A nanobody against a MarR-family transcriptional regulator from Lachnospiraceae

The target is a DNA-binding transcriptional regulator of the MarR family from Lachnospiraceae, and its sequence here may be one domain of the protein: MKYQQINKSKCYCITLCRAANAITAYYDEGLQPTGMTTKQFSLLLHLSRLEEASTGELADYVNLERSTVTRNLKILVEQGWVYDKAEPGKRNHRYAVTEAGQQKIEEAHVIWEQLQENLNEMLGEDNMQTLRSALYKIQELQKA
The starting nanobody, with residues numbered sequentially along the chain: EVQLVESGGGLVQAGGSLRLSCVASGITLSDDLNAWYRQPPGNERDWVATILGDRIYYADSVKGRFTVSRDNAKNTLYLQMNSLEPEDTATYYCWDFKNKIWGQGTLVTVSS

Backbone model:
Amino acid sequence: MKYQQINKSKCYCITLCRAANAITAYYDEGLQPTGMTTKQFSLLLHLSRLEEASTGELADYVNLERSTVTRNLKILVEQGWVYDKAEPGKRNHRYAVTEAGQQKIEEAHVIWEQLQENLNEMLGEDNMQTLRSALYKIQELQKA
Amino acid sequence: EVQLVESGGGLVQAGGSLRLSCVASGITLSDDLNAWYRQPPGNERDWVATILGDRIYYADSVKGRFTVSRDNAKNTLYLQMNSLEPEDTATYYCWDFKNKIWGQGTLVTVSS
Repeated sequence: MKYQQINKSKCYCITLCRAANAITAYYDEGLQPTGMTTKQFSLLLHLSRLEEASTGELADYVNLERSTVTRNLKILVEQGWVYDKAEPGKRNHRYAVTEAGQQKIEEAHVIWEQLQENLNEMLGEDNMQTLRSALYKIQELQKA
Repeated sequence: EVQLVESGGGLVQAGGSLRLSCVASGITLSDDLNAWYRQPPGNERDWVATILGDRIYYADSVKGRFTVSRDNAKNTLYLQMNSLEPEDTATYYCWDFKNKIWGQGTLVTVSS
């Protein structure tokens, strides 16, 4: 986007939302050749680490709305990267990553590493550590 | 203008070999993340291989048969394809991470 005269707000909420949108767009653009969004890659990677999970378990693990996880899991199943272990007609859905999904993780992980390194270079290691600490603290507001 | 142009595609018999080239202009490929993808007729685009510096990653379906290299003096990315199979039939694209651009593609047809 070329016409960016960013209004510098004093509101922490607005500033964080703008930063979240920007970094999400940046990661999504880098992942474009994979055909996945950042959320889809995150779900796929974390599902692989869990080996299998229900929608609720995965949503809690990645801290996303259940509806968002449900929608993205449906896409990942349609792509053949995730499969549902439940018997047809059953409502006890548990998901796992397919071999094709593992290949997608390998493909995307290289790109993700470069995206991470670019951010580290842009902000510097000390600033990234401070930012991480602050972001985890802010997330505690949701818990309380 | 930043551009990637693939070439080297064509018709080849099963078991044969082809070498694809991707020439970059307006950018320098050295130390950049570059990748090869392919799109079989009527199917989604598939990852083939990625090169980042001296590290190279391959999809399982092409390991041992395909080799990626980069010639910095010619600003060119290569894909050497050996032991070609009919399933390798696709349009092959190169991709540059830094500039987020695709080449136009080159068609490879492997006949039995």
Every structure and every binding outcome described below was computed, not measured.

The first candidate carried a single mutation in CDR3, F97L. Versus the parent sequence, F97L was predicted to bind about equally well. In the parent sequence, Phe97 lay against the target's Ile111, Gln114 and Leu115. Leu97 kept Leu115, gave up the other two, and picked up the target's Tyr26 and Gly30, with its backbone hydrogen bonding to Tyr26. The modelled pose shifted as a whole, and nearby Trp95, Lys98 and Lys100 of the binder gained contacts with Glu29, Asn118 and Tyr26 of the target. One hydrophobic side chain had replaced another, which probably helped the site absorb the change. Phe97 stayed in the parent sequence.

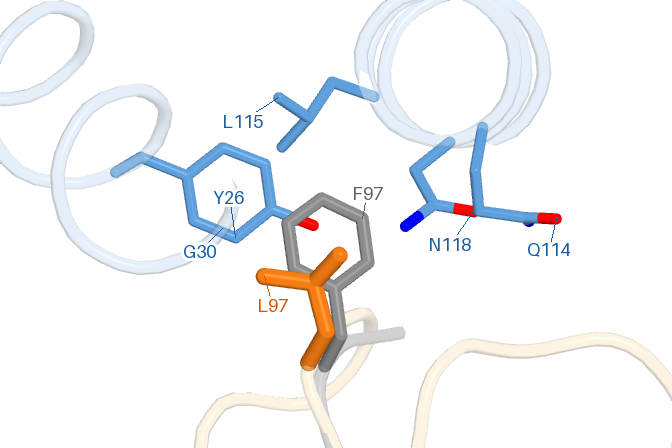
Close-up of F97L, with the old binder laid onto the new pose: the old side chain is gray, the new one orange, and the target's Tyr26, Gly30, Gln114, Leu115 and Asn118 are blue. Dashes in these pictures mark polar contacts in a single prediction; a bond that most other predictions lack is treated as absent in the text.

The next candidate changed another CDR3 residue, K100N. Introducing K100N into the binder was predicted to lower its affinity for the target by a large margin. Lys100 had rested against the target's Glu29, a positive side chain beside a negative one. Asparagine is shorter and uncharged, so the likely cost was the loss of that favorable pairing. The model did not settle on a reliable arrangement for this variant, so its new contacts cannot be read. The parent sequence kept Lys100.

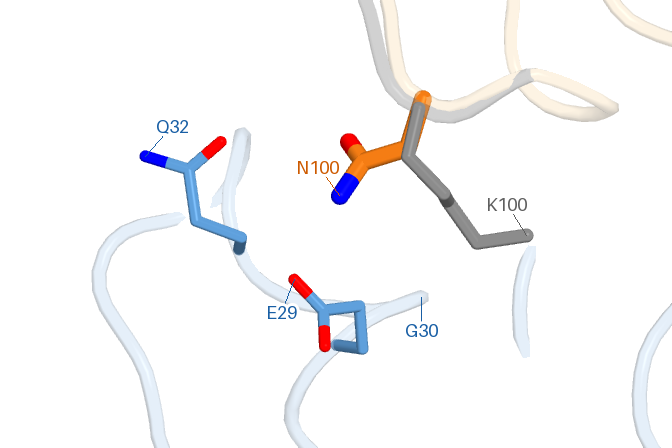
Close-up of K100N, with the variant laid onto the earlier design's pose, showing the target's Glu29, Gly30 and Gln32.

Both of these CDR3 positions changed together in F97Y/K100T. Applied to the parent sequence, F97Y/K100T was predicted to disfavor binding, by a plain rather than a large margin. Tyr97 left Ile111, Gln114 and Leu115 and moved over to the target's Tyr26, Glu29 and Gly30. Its backbone hydrogen bonded to Tyr26 and its side chain to the backbone of Glu29. Thr100 made only slight contact with Tyr26, where Lys100 had met Glu29. The pose shifted, and Leu33 of the binder exchanged Ile111 for Leu115. The new hydrogen bonds evidently did not make up for what was lost, but the two mutations came together and the blame cannot be divided between them. Neither was carried forward.

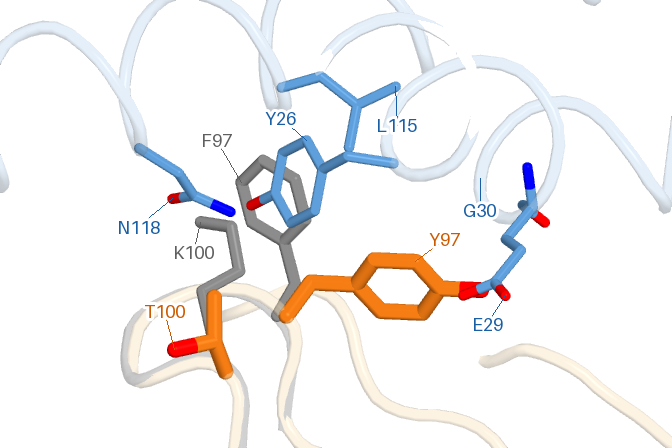
Close-up of F97Y/K100T, with the old binder laid onto the new pose, showing the target's Tyr26, Glu29, Gly30, Leu115 and Asn118.

Position 97 was then changed alone, to serine. For the binder in complex with the target, the F97S variant was predicted to be a strongly affinity-reducing change. Phe97 had covered Ile111, Gln114 and Leu115 with a large hydrophobic surface. Serine is small and polar, and presumably could not fill that space or suit the two hydrophobic target residues. No dependable pose came out of the model, so this reading rests on the contacts of the old side chain. Phe97 remained in place.

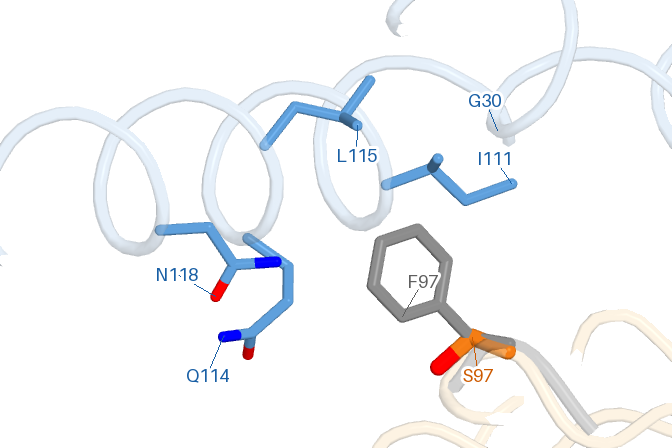
Close-up of F97S, with the variant laid onto the earlier design's pose, showing the target's Gly30, Ile111, Gln114, Leu115 and Asn118.

A candidate with two mutations followed, A59G/K100N, one at the end of CDR2 and one in CDR3. After A59G/K100N, the binder was expected to show a large loss in affinity relative to the parent sequence. Ala59 had only grazed the target's Gln103, whereas Lys100 lay against Glu29. K100N alone had already been predicted to be about as damaging, so it may account for most of the loss, though the share due to A59G remains unknown. Again the modelled arrangement was too uncertain to read. Both original residues were kept.

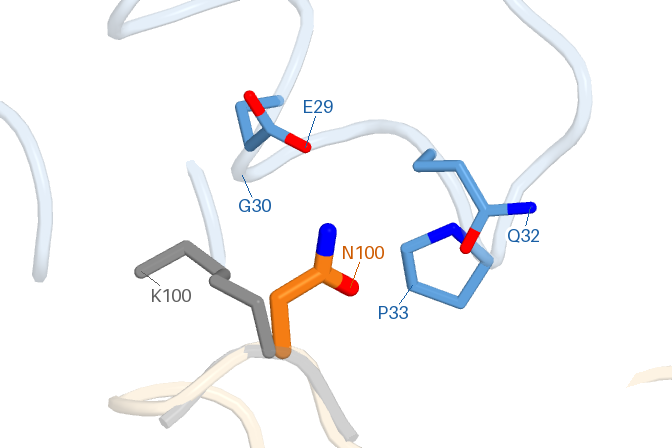
Close-up of K100N from the A59G/K100N candidate, with the variant laid onto the earlier design's pose, showing the target's Glu29, Gly30, Gln32 and Pro33.

In CDR1, the mutation was D32N. Versus the parent sequence, D32N was predicted to bind worse. Asp32 had no lasting contact with the target, and the variant's own pose was unreliable. The change removes a negative charge while leaving the side chain nearly the same size, but the contacts do not show why that should matter here. Asp32 was retained.

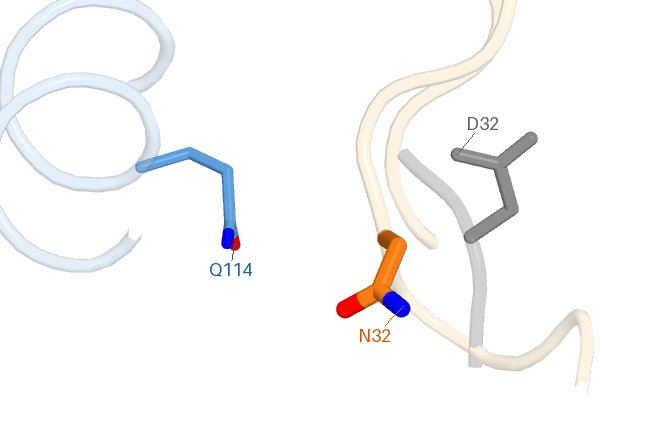
Close-up of D32N, showing the target's Gln114.

Next came R55V in CDR2. Introducing R55V into the binder was predicted to leave its affinity for the target about the same. Arg55 had formed a salt bridge with the target's Glu113, and Val55 formed no lasting contact at all. Losing an apparent charge pair at so little predicted cost suggests that this salt bridge contributed little in this setting. The parent sequence went forward with Arg55.

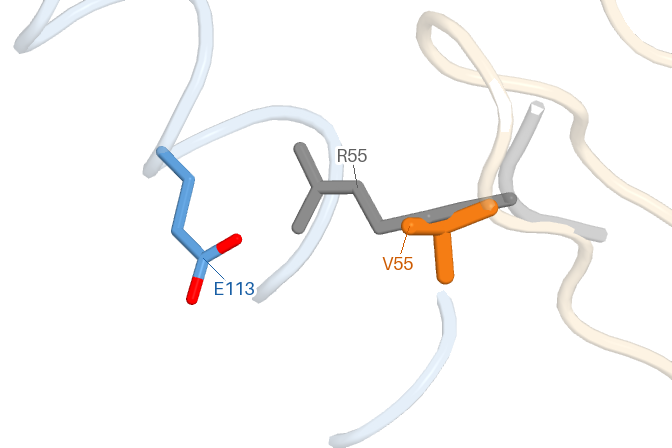
Close-up of R55V, showing the target's Glu113.

Position 97 came up again, this time as F97D. Applied to the parent sequence, F97D was predicted to disfavor binding strongly. An aspartate would bring a negative charge to the place where Phe97 had met Ile111, Gln114 and Leu115. Charge is a poor match for the hydrophobic pair among them, which is the likely problem, as polarity was with serine. The model gave no trustworthy pose for the variant. Phe97 was kept.

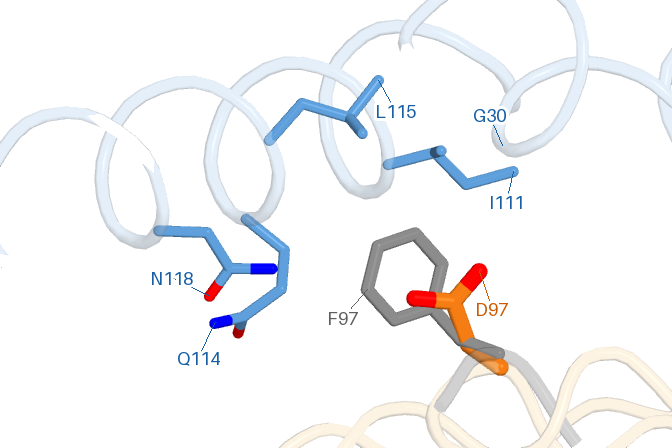
Close-up of F97D, with the variant laid onto the earlier design's pose, showing the target's Gly30, Ile111, Gln114, Leu115 and Asn118.

Back in CDR2, the mutation was G53K. For the binder in complex with the target, the G53K variant was predicted to be an affinity-enhancing change. Gly53 has no side chain and had made no lasting contact with the target. Lys53 formed a salt bridge with the target's Glu117. The new pairing of opposite charges probably explains the gain. G53K was carried forward, so the parent sequence now had Lys53.

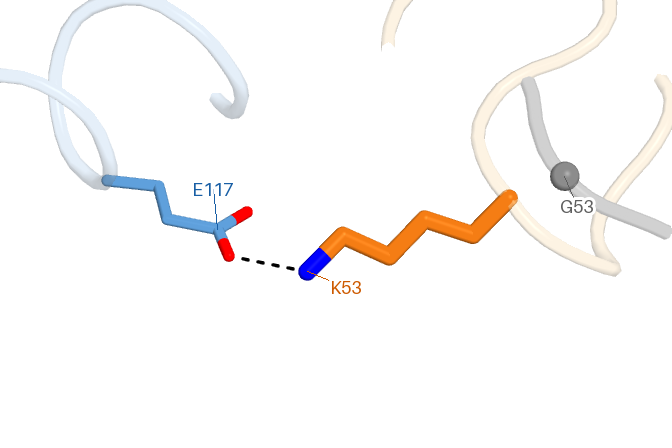
Close-up of G53K, showing the target's Glu117.

Onto that new parent sequence went L52R/F97L, pairing a CDR2 mutation with the CDR3 mutation seen at the outset. After L52R/F97L, the binder was expected to show a further gain in affinity over the parent sequence. Leu52 had touched only Val110 of the target. Arg52 kept that contact, added Glu113 and Gln114, formed salt bridges with Glu113 and Glu117, and hydrogen bonded to Gln114. Leu97 held the same neighbors as Phe97 in this parent: Gly30, Ile111, Gln114 and Leu115. Elsewhere, Trp102 of the binder gained a hydrogen bond to Gln32, while Arg55 lost its salt bridge with Glu113. The added charge pairs at position 52 are a plausible source of the gain, but this candidate alone cannot separate the two mutations. Both were carried forward, giving a parent sequence with Arg52, Lys53 and Leu97.

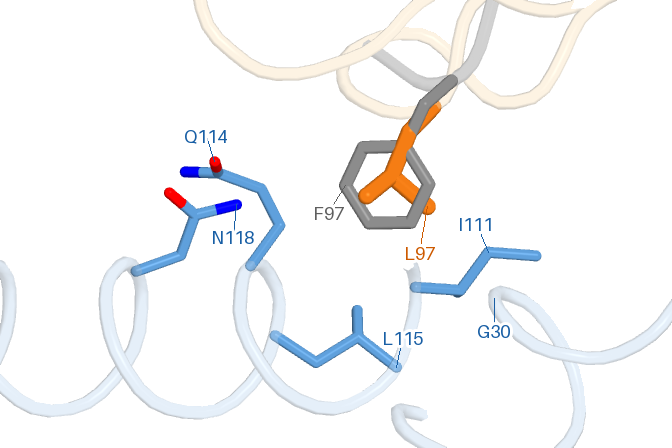
Close-up of F97L from the L52R/F97L candidate, showing the target's Gly30, Ile111, Gln114, Leu115 and Asn118.

Position 52 was then changed by itself, in R52I. Versus the parent sequence, R52I was predicted to bind worse. Ile52 kept the contact with Val110 but lost Glu113 and Gln114, together with both salt bridges and the hydrogen bond. Lys53 also lost its salt bridge with Glu117. A hydrophobic side chain can meet Val110 but cannot pair with the acidic residues beside it, which probably accounts for the drop. Arg52 stayed.

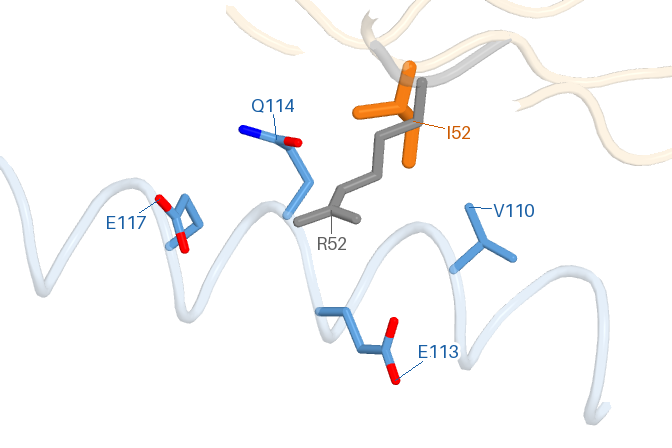
Close-up of R52I, showing the target's Val110, Glu113, Gln114 and Glu117.

In CDR1, the mutation was S30K. Introducing S30K into the binder was predicted to keep its affinity for the target about level. Neither Ser30 nor Lys30 held any lasting contact, so the added positive charge appears to have found no partner. Asp32 of the binder lost its contact with Gln114, with no clear predicted penalty. Ser30 was kept.

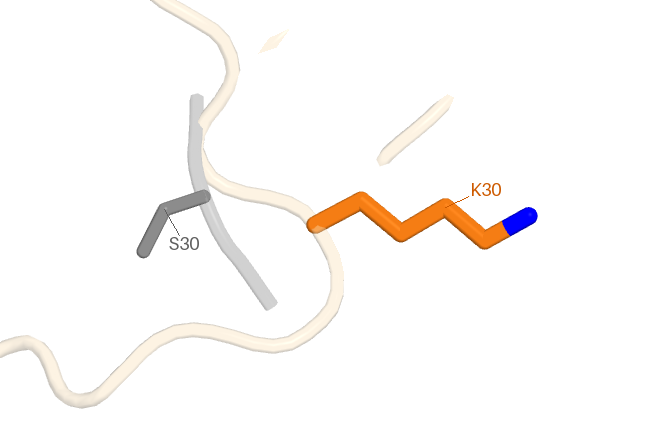
Close-up of S30K, with no target residue close enough to be drawn.

Two neighboring CDR1 residues changed in D31N/D32N. Applied to the parent sequence, D31N/D32N was predicted to be roughly binding-neutral. Position 31 had no lasting contact before or after. Asp32 had touched the target's Gln114, and Asn32 did not. Removing two negative charges thus made little predicted difference in this parent. Both aspartates remained.

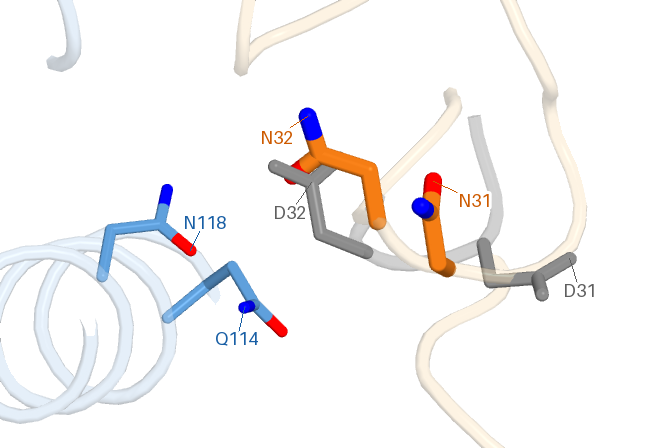
Close-up of D31N/D32N, showing the target's Gln114 and Asn118.

The CDR2 pair R55K/I56T was next. For the binder in complex with the target, the R55K/I56T variant was predicted to be a nearly affinity-neutral change. None of the four side chains involved, old or new, made lasting contact with the target, which fits the small effect. Arg55 and Ile56 were left as they were.

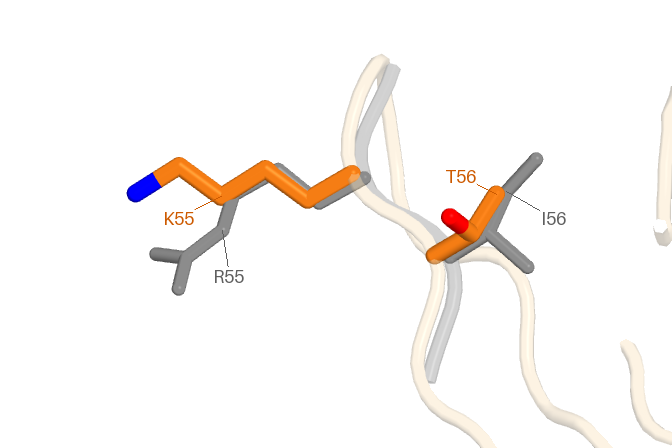
Close-up of R55K/I56T, with no target residue close enough to be drawn.

D32N then returned by itself, now in the newer parent sequence. After D32N, the binder was expected to show approximate parity in affinity with the parent sequence. Asn32 kept the contact with Gln114 and added a hydrogen bond to the target's Asn118, yet no clear gain was predicted. The same mutation had looked harmful in the starting design, and the contacts do not explain the difference. Asp32 was retained.

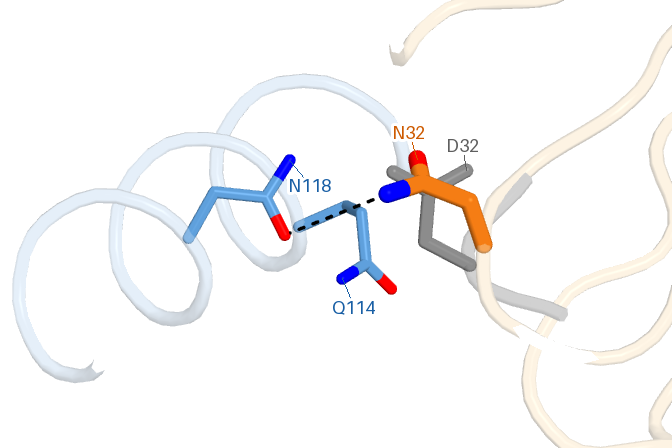
Close-up of D32N in the newer parent sequence, showing the target's Gln114 and Asn118.

L29I was another CDR1 mutation. Versus the parent sequence, L29I was predicted to bind about equally well. Neither residue reached the target steadily, and the two are hydrophobic side chains of equal size, so a small effect is unsurprising. Leu29 was kept.

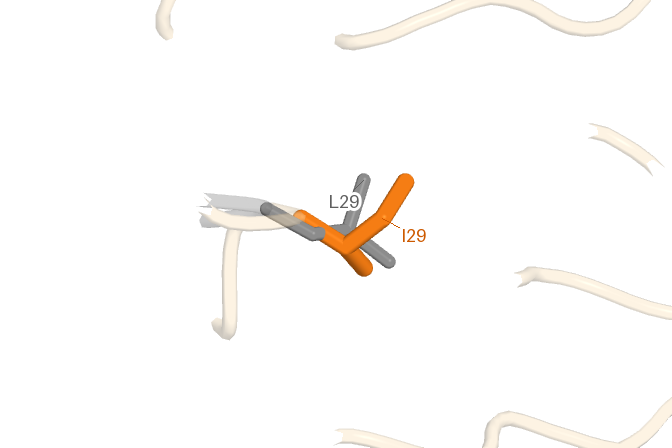
Close-up of L29I, with no target residue close enough to be drawn.

R55K was also tried without a companion. Introducing R55K into the binder was predicted to keep its affinity for the target about the same. Arginine and lysine are both positively charged, and neither made lasting contact here. Asp32 lost its contact with Gln114, again without a clear predicted cost. Arg55 stayed in the parent sequence.

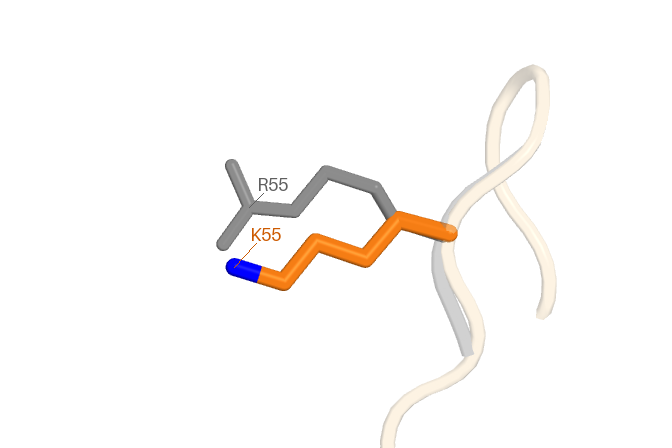
Close-up of R55K, with no target residue close enough to be drawn.

The overall best was therefore the parent sequence that carried G53K, L52R and F97L, predicted to bind far better than the starting design: EVQLVESGGGLVQAGGSLRLSCVASGITLSDDLNAWYRQPPGNERDWVATIRKDRIYYADSVKGRFTVSRDNAKNTLYLQMNSLEPEDTATYYCWDLKNKIWGQGTLVTVSS

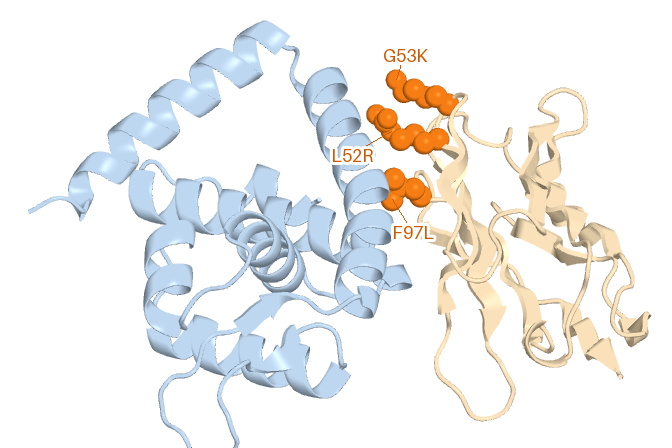
The whole complex, with the target in pale blue, the binder in pale orange, and the side chains that differ from the start as orange spheres.

For the next design against this target, the predictions favor positive charge at CDR2 positions 52 and 53, facing the target's Glu113 and Glu117. Lys53 improved predicted binding on its own. Arg52 arrived together with F97L, but replacing it with isoleucine was predicted to hurt, which supports keeping it. Position 55 is more forgiving: valine was tolerated in the starting design, and lysine in the later one.

In CDR3, position 97 calls for a hydrophobic side chain against Ile111 and Leu115. Phenylalanine and leucine were about equal in the starting design, while serine and aspartate were predicted to be very damaging. Tyrosine is doubtful, since it was tried only alongside K100T. Position 100 favors lysine near Glu29. Asparagine is best avoided there, and threonine was tested only with F97Y.

CDR1 offered little to gain. Changes at positions 29 and 30 were nearly neutral, as was D31N when joined with D32N. D32N itself depended on the parent sequence, so Asp32 is the cautious choice.

Much of the remaining modelled interface was never varied. Leu33 and Tyr57 meet Val110, Tyr37 and Trp47 meet Glu107, Trp95 and Trp102 meet Pro33, and Asp60 hydrogen bonds to Gln103 despite lying near the acidic Glu99. Keeping these residues is a sensible default, not a tested lesson. Overall, the predictions favor a binder that sets positive side chains against the target's glutamates, keeps a hydrophobic residue at position 97, and avoids small polar or negatively charged replacements there.